Nanobody variants against a gammaproteobacterial acyltransferase

The target was an acyltransferase from Gammaproteobacteria.

Target sequence: MSIQNLAPLLVVGESTGSINLDGAEDFHAALSSMVGQAQSTVMLFTQELDPELYDQAEFIKAVSDTARSNKRCEIHILICNSSKVARSGHRLIELQKRLSSAIKIHNIPDTEPANNGEFVIVDGIAITHRFSMGFMQGSCEFKSPSEAQKKARYFDRVWRASSPCQEFRRLGI

Starting nanobody, numbered sequentially rather than by an antibody scheme: QVQLQESGGGLVQAGGSLRLSCAASGSSGIIDVMGWYRQAPGKQREFVAISYNTQTNLAGSVKGRFTISRDNAKNTVYLQMNSLEPEDTAVYYCNVVYNFLEYWGQGTQVTVSA

Modelled complex:
């Protein structure tokens, strides 16, 4: 099934089933819909905050709307390598600067083993995930409490050992 | 650490078939993502097929000709390639994601002659 045909019907925490994501537009549809429905948490684990995934108008709008309309929603971003986007700029970083109470960006700690994770978890129950670095294939599930909670526990462990991005501190905090 | 052993590549005439295998060892559980990518001479590595949980996805250029399957008991993924065309000529790489780490095989050459 295509996410673009299903997006108007998908509800975080209610809609079941895994949906293949193929190409950047599928990721944009999944990410925008899922993040736009967040009530409590958004956890974004990313290698480099890939602009093709995250510096996109629909995604930035979804994050902005969620952060402004739901003050209790915490948007946490773990980035493995922040140097590229710190040099080139990124609209999500600019948004974090304006909404710093809702949006936090941390570097993964130096002690964390190298990994290739690229995923977004919404409310601990929904997940969008890119399988392999450099390729636009992945999966999303708007209700996957077991998989989403497993990755959320991993995210929380890394988050607690992480620190704010030093490069982004010069830009807004 | 996961180790990958690929097999099944070779030379085949157009219209022929090959079956690639990739066995993963060194994991203590079921591997989440297993798949195949390929790289033709002078081109970038491209997606061919992926198996994730109970779902599969194939690149549009190989749909209807290739199938992907896996045997979780052996942590092995298979790529059945039918109706091969010369443009399928490439090095085929097994890709596995286990505990957030990517592992790549060394690649196996597939050559399809006209």
């Amino acid at each position: 099934m295509s996410i673009q045909n299903l997006a108007p019907l998908l509800v975080v925490g209610e809609s079941t089933g895994s949906i293949n994501l193929d190409g950047a537009e599928d990721f944009h549809a999944a990410l925008s819909s899922m993040v736009g429905q967040a009530q409590s948490t958004v956890m974004l684990f990313t290698q480099e905050l890939d602009p093709e995934l995250y510096d996109q108008a629909e995604f930035i709008k979804a994050v902005s709307d969620t952060a402004r309309s739901n003050k209790r929603c915490e948007i946490h971003i773990l980035i493995c390598n922040s140097s590229k986007v710190a040099r080139s700029g990124h609209r999500l970083i600019e948004l974090q600067k304006r909404l710093s109470s809702a949006i936090k960006i941390h570097n993964i700690p130096d002690t964390e083993p190298a990994n290739n994770g690229e995923f977004v978890i919404v409310d601990g129950i929904a997940i969008t995930h890119r399988f392999s670095m450099g390729f636009m294939q992945g999966s999303c599930e708007f209700k996957s409490p077991s998989e989403a909670q497993k990755k959320a526990r991993y995210f929380d462990r890394v988050w607690r050992a992480s620190s704010p991005c030093q490069e982004f501190r010069r830009l807004g905090i | 650490q996961v180790q990958l052993q690929e097999s099944g590549g070779g030379l085949v005439q157009a219209g022929g078939s090959l079956r690639l295998s990739c066995a993963a060892s060194g994991s203590s559980g079921i591997i989440d993502v297993m798949g195949w990518y390929r790289q033709a001479p002078g081109k970038q590595r491209e997606f061919v097929a992926i198996s994730y949980n109970t779902q599969t996805n194939l690149a549009g250029s190989v749909k209807g000709r290739f199938t992907i399957s896996r045997d979780n008991a052996k942590n092995t993924v298979y790529l059945q390639m039918n109706s091969l065309e010369p443009e399928d000529t490439a090095v085929y790489y097994c890709n596995v994601v286990y505990n957030f780490l990517e592992y790549w095989g060394q690649g196996t050459q597939v050559t399809v002659s006209a």

All structures and effects on binding described here were predicted by computer, not measured in experiments.

Variant 1. The swap Glu102→His in the binder's CDR3 ranked far worse than the starting design. Glu102 had rested against the target's Asn116 and Ser132, hydrogen-bonding to Ser132 and, through its own backbone, to Asn116. With histidine, the complex could not be modelled reliably. A rigid ring may be a poor substitute for a flexible carboxylate in this polar spot.

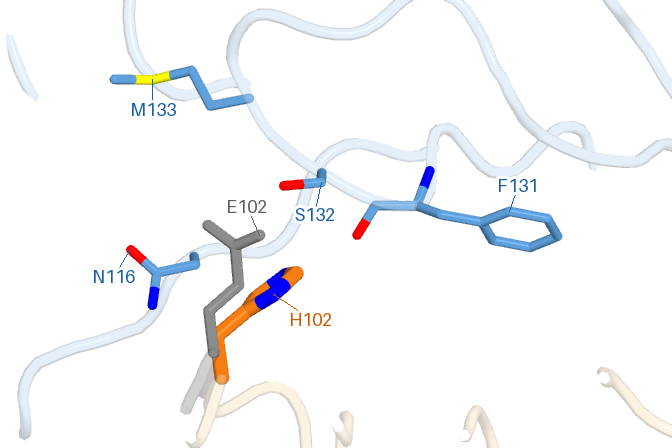
Glu102→His beside target Asn116 and Ser132, with the old side chain in gray, the new one in orange and target residues in blue. These views use one predicted model apiece and draw its polar contacts as dashes; a bond that most other predictions lack is treated as absent in the text.

Variant 2. Tyr52→Phe, in CDR2, was predicted to diminish binding sharply. The tyrosine had lain against the target's His129, Phe131 and Ser139, whereas phenylalanine kept Phe131 and Ser139 but lost His129. Since only the hydroxyl was removed, its reach or polarity probably mattered.

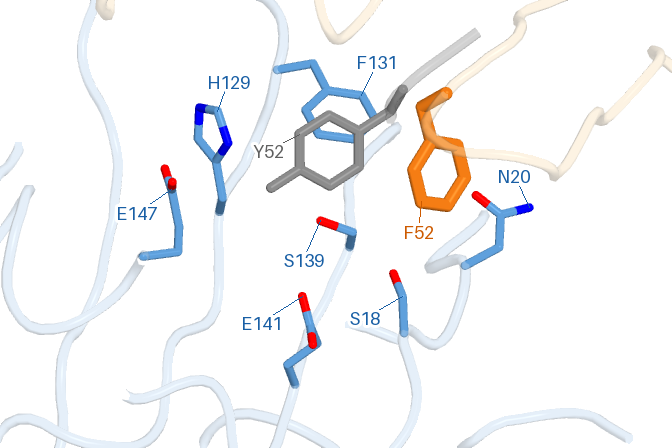
Tyr52→Phe with target His129, Phe131 and Ser139.

Variant 3. With Asn57→Lys in CDR2, the design ranked far worse. Asn57 had sat against the target's Asn20 and hydrogen-bonded to Asp22. Lysine might in principle pair with that aspartate, but no dependable binding arrangement emerged. The short, neutral amide perhaps fitted where a long, charged chain could not.

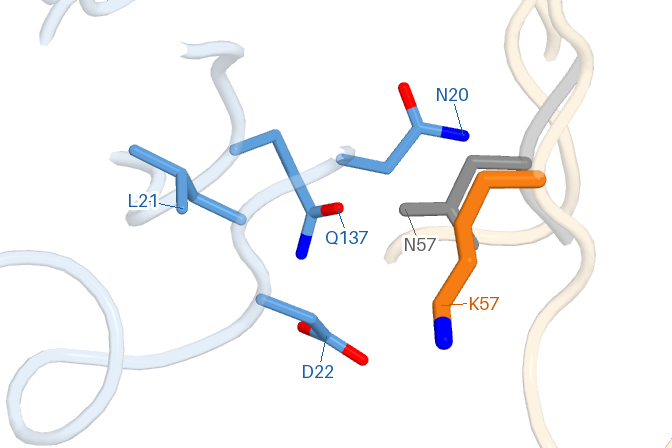
Asn57→Lys near target Asn20 and Asp22.

Variant 4. Tyr52→Trp ranked worse than the starting design. Tryptophan held on to the target's Phe131 and Ser139, met Asn20 and hydrogen-bonded to Ser18, but gave up His129. New hydrogen bonds also joined binder Asn57, Asn95 and Glu102 to target Gln137, Ser132 and the Met133 backbone, respectively. However, the backbone of binder Thr56 lost its bond to target Asn20, suggesting that the larger ring disturbed the seating of CDR2.

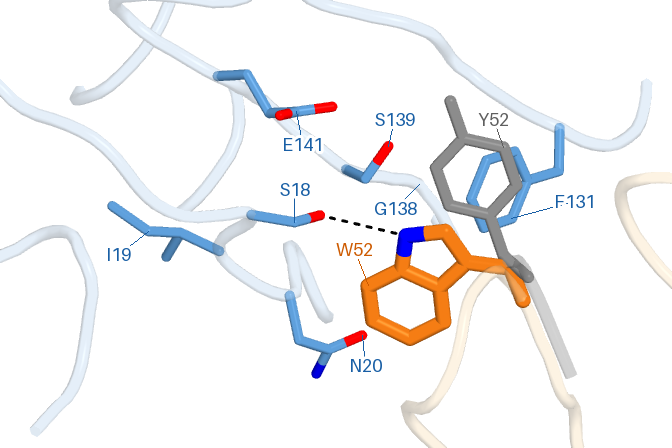
Tyr52→Trp among target Ser18, Asn20, Phe131 and Ser139.

Variant 5. Predicted binding diminished with Phe100→Trp in CDR3. Phe100 had nestled among the target's Asn115, Phe119, Lys151 and Tyr154, with a backbone-to-backbone hydrogen bond to Asn116. Tryptophan preserved all of this and added Gly117, so no lost contact explained the result. The rigid double ring may have been too bulky.

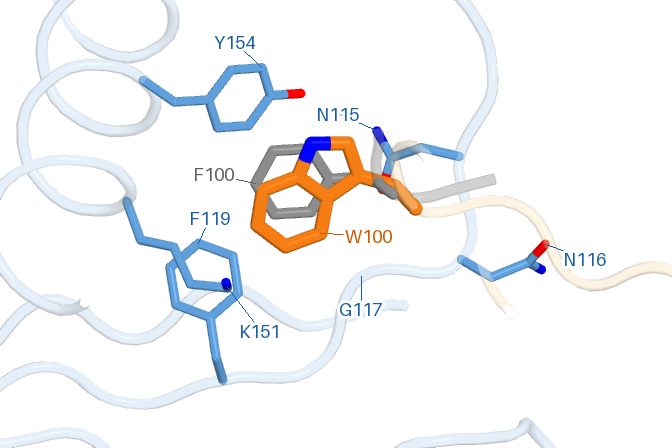
Phe100→Trp with target Asn115, Gly117, Phe119, Lys151 and Tyr154.

Variant 6. Ile50→Val, in CDR2, was predicted to boost binding, and this variant became the current lead. Both side chains leaned on the target's Phe131, and binder Glu102 gained a hydrogen bond to the backbone of target Met133. Valine is similarly branched and hydrophobic but one carbon smaller, which may have let the surfaces settle together more comfortably.

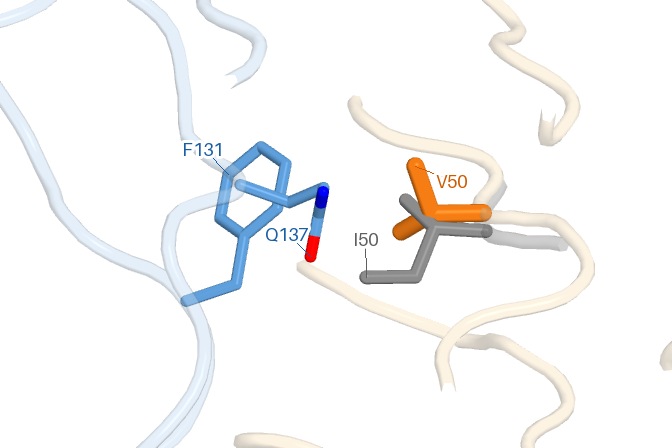
Ile50→Val next to target Phe131 and Gln137.

Variant 7. Together, the CDR3 swaps Asn95→Glu and Leu101→Ala ranked far worse than the current lead. Asn95 had only grazed the target's Ser132, and glutamate merely brushed Ser132 and Phe131. Leu101 had rested on target Asn115, while alanine scarcely reached Asn115 or Asn116. Binder Glu102 lost its hydrogen bond to target Ser132, although binder Gln55 gained one to Ser18. Either the added charge or the lost packing could have been responsible.

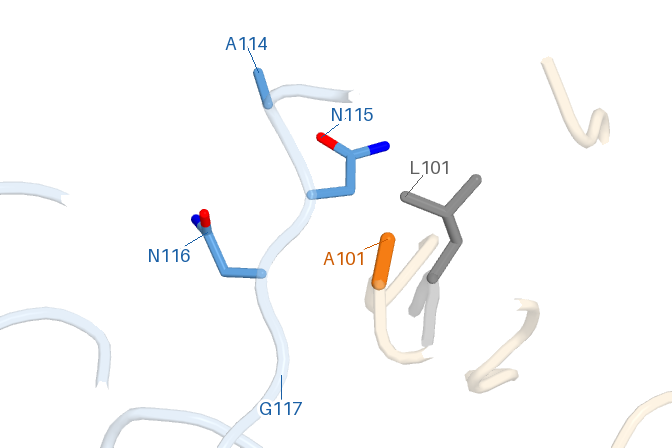
Leu101→Ala beside target Asn115 and Asn116.

Variant 8. A large drop in predicted binding followed Asp32→Tyr in CDR1. The aspartate had made only glancing contact with the target's Lys150, yet the tyrosine variant had no trustworthy pose. That slight contact explained little, though a bulky aromatic in place of an acid may be ill suited to this charged part of the target.

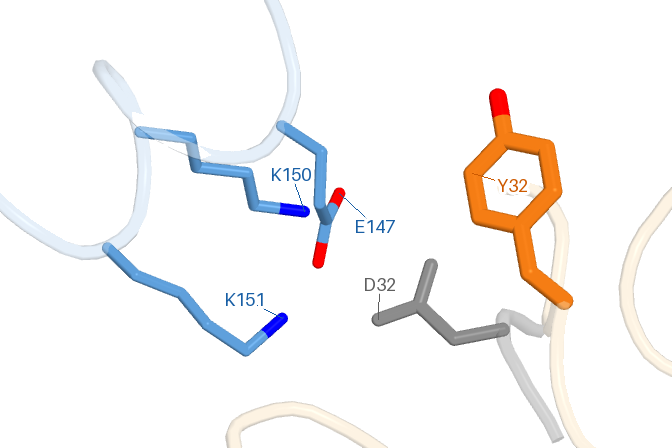
Asp32→Tyr, with the variant laid onto the earlier design's pose, near target Glu147, Lys150 and Lys151.

Variant 9. Leu101→Val ranked better and was carried forward with Val50 as the current lead. Valine maintained the packing against the target's Asn115, while binder Glu102 lost its bond to the backbone of target Met133. The contacts did not account for the gain. One possibility is that a side chain branched close to the backbone steadied CDR3 while still reaching the target.

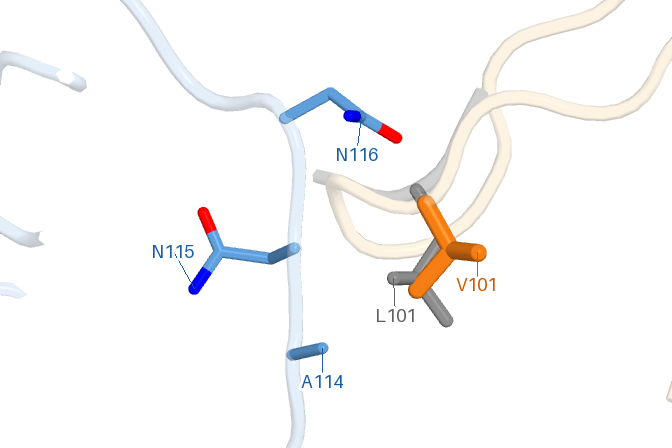
Leu101→Val with target Ala114, Asn115 and Asn116.

Variant 10. The CDR1 swap Val33→Gly was predicted to diminish binding greatly. Val33 had pressed against the target's Phe131, and glycine made no consistent contact. Binder Tyr52 also left target Ser139, and binder Asn57 lost its bond to Asp22. In exchange came a salt bridge from binder Asp32 to target Lys150, a hydrogen bond from Tyr52 to target Lys151, and packing of binder Tyr37 on Ser132. These apparently could not offset uncovering Phe131 and loosening the loop.

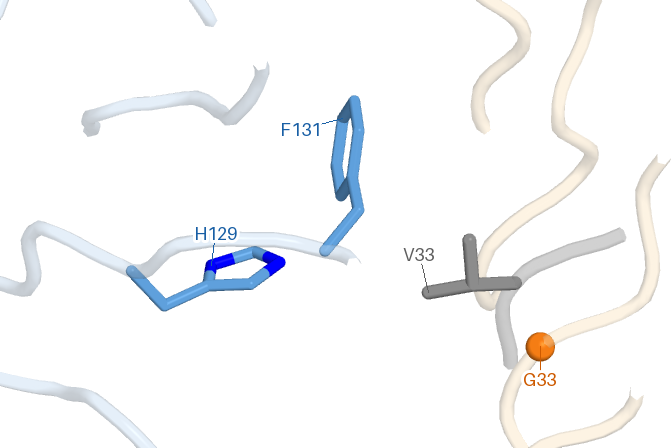
Val33→Gly near target His129 and Phe131.

Variant 11. Glu102→Gln left predicted binding essentially unchanged and was not kept. Glutamine retained the backbone bond to the target's Asn116 and the packing on Asn116 and Ser132, but not the hydrogen bond to Ser132. Binder Asn95 bonded to that serine instead, and binder Phe100 gained contact with target Gly117. Set beside the histidine result, this suggested that shape and polarity mattered more than charge at position 102.

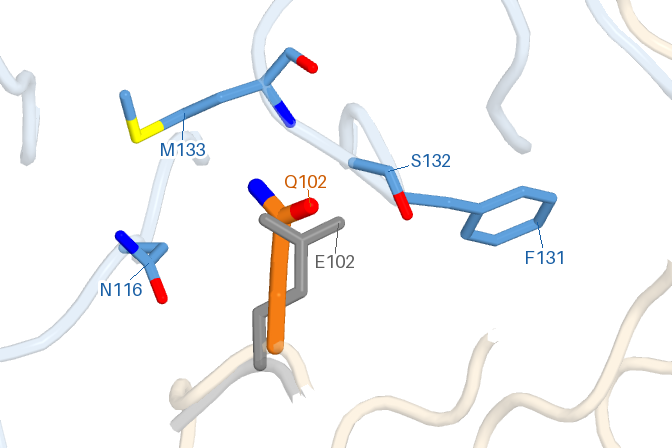
Glu102→Gln beside target Asn116 and Ser132.

Variant 12. Combining Tyr52→Glu with Phe100→Tyr gave a design that ranked far worse. Glu52 hydrogen-bonded to the target's His129 and Ser139 and still lay against Phe131. Tyr100 kept the backbone bond to target Asn116 and the contacts with Phe119, Lys151 and Tyr154, but lost Asn115. Binder Asn57 no longer bonded to target Asp22. Neither swap was tested alone, though losing the ring at position 52 was a plausible contributor.

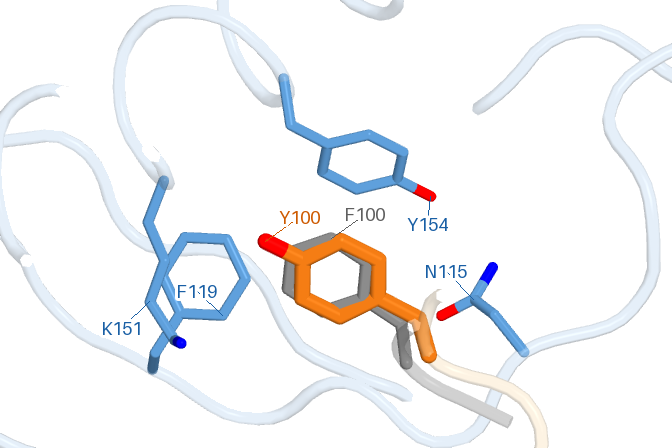
Phe100→Tyr with target Asn115, Phe119, Lys151 and Tyr154.

Variant 13. Tyr52→Leu ranked far below the current lead. Where tyrosine had spanned the target's His129, Phe131 and Ser139, leucine yielded no reliable model of the complex. Hydrophobicity alone seemed insufficient without the flat ring and polar tip.

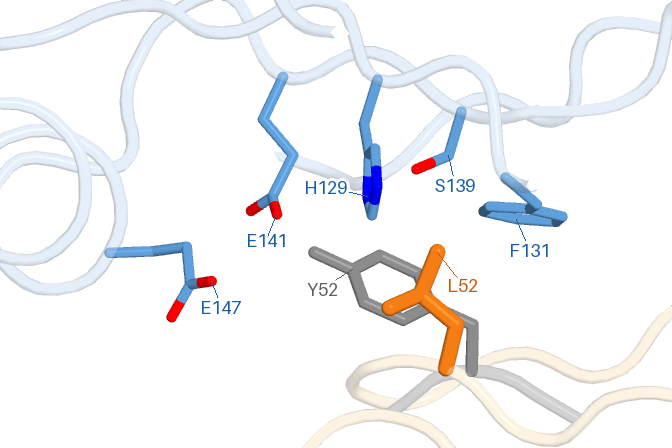
Tyr52→Leu near target His129, Phe131 and Ser139.

Variant 14. Asn95→Asp was predicted to diminish binding severely. Asn95 had only skimmed the target's Ser132, but with aspartate the nanobody could not be placed with confidence. The two residues are nearly the same size, so the negative charge was the likely problem, perhaps through repulsion of binder Glu102. That reading also fitted variant 7, which had glutamate here.

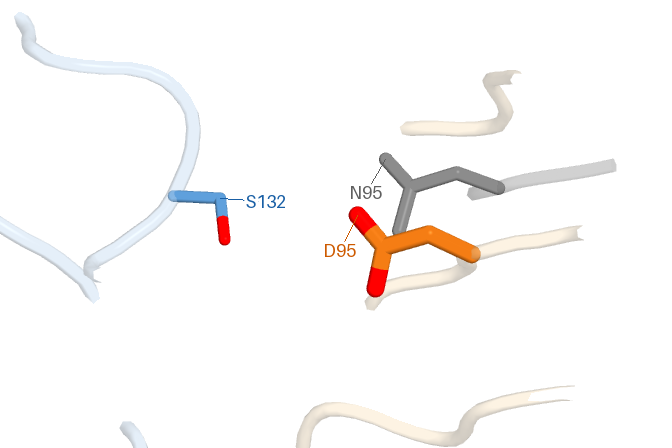
Asn95→Asp beside target Ser132.

Variant 15. The pair Asp32→Glu and Phe100→Met was predicted to boost binding, and both swaps entered the current lead. Like the aspartate, Glu32 lay near the like-charged target Glu147, but the longer chain also formed a salt bridge with target Lys151. Met100 kept all of phenylalanine's contacts and added target Gly117, while binder Glu102 regained its bond to the Met133 backbone. Tryptophan had also reached Gly117, so any benefit from methionine more likely lay in its flexibility. The credit could not be divided between the swaps.

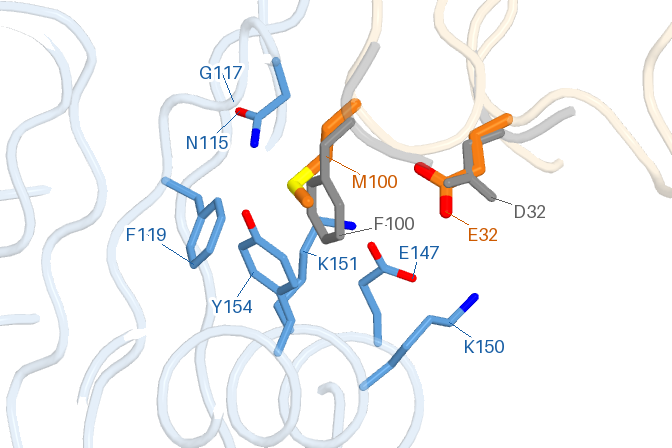
Phe100→Met and Asp32→Glu with target Gly117, Phe119, Glu147, Lys151 and Tyr154.

Variant 16. Tyr52→Phe, this time made in the current lead, ranked far worse. As in variant 2, the ring stayed against the target's Phe131 and Ser139 but lost His129. The swaps adopted elsewhere had evidently not made the hydroxyl dispensable.

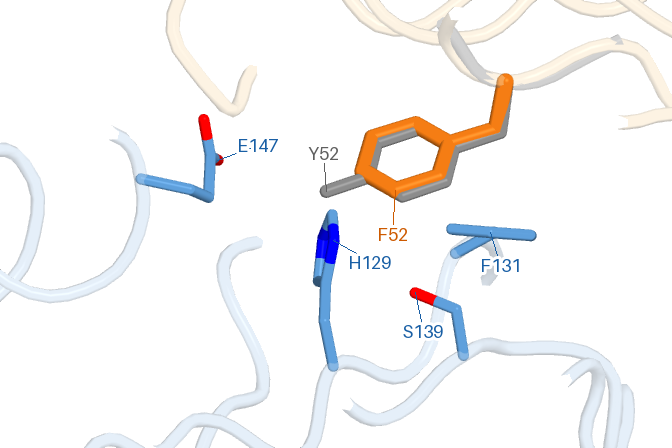
Tyr52→Phe with target His129, Phe131, Ser139 and Glu147.

The best design overall was variant 15, carrying Asp32→Glu, Ile50→Val, Phe100→Met and Leu101→Val. It ranked far better than the starting design, and its interface was predicted with confidence.

Final sequence: QVQLQESGGGLVQAGGSLRLSCAASGSSGIIEVMGWYRQAPGKQREFVAVSYNTQTNLAGSVKGRFTISRDNAKNTVYLQMNSLEPEDTAVYYCNVVYNMVEYWGQGTQVTVSA

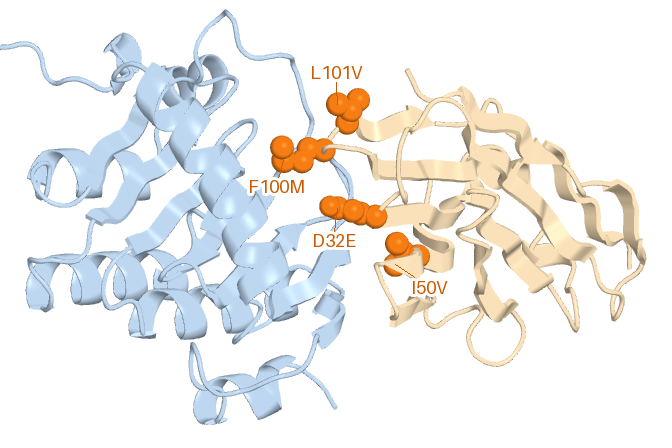
The whole final complex, with the target in pale blue, the binder in pale orange and side chains that differ from the start as orange spheres.

The predictions favored hydrophobic cover for the target's Phe131, supplied by binder Val33, Val50 and Tyr52. Position 52 was especially demanding: tyrosine, which also met target His129 and Ser139, outranked every replacement tried. Nearby, binder Gln55, Thr56 and Asn57 made polar contacts and packing with target Ser18 and Asn20. The framework's Tyr37, Arg45 and Trp104 lay against target Phe135, and Phe47 against Gln137, though none of these was varied.

In CDR3, the predictions favored a moderately sized hydrophobic residue at position 100, set against target Phe119, Lys151 and Tyr154 with its backbone bonded to Asn116. They also favored a compact valine at 101 against target Asn115, and glutamate or glutamine at 102 beside Asn116 and Ser132. The preferred design paired Met100 with Glu32, an acid long enough to reach target Lys151.

The changes to avoid, according to the predictions, were tyrosine at binder position 32, glycine at 33, lysine at 57, negative charge at 95, tryptophan at 100, histidine at 102 and replacement of Tyr52. Extra hydrogen bonds did not by themselves lift a design, and the gains came from modest changes that preserved the existing packing.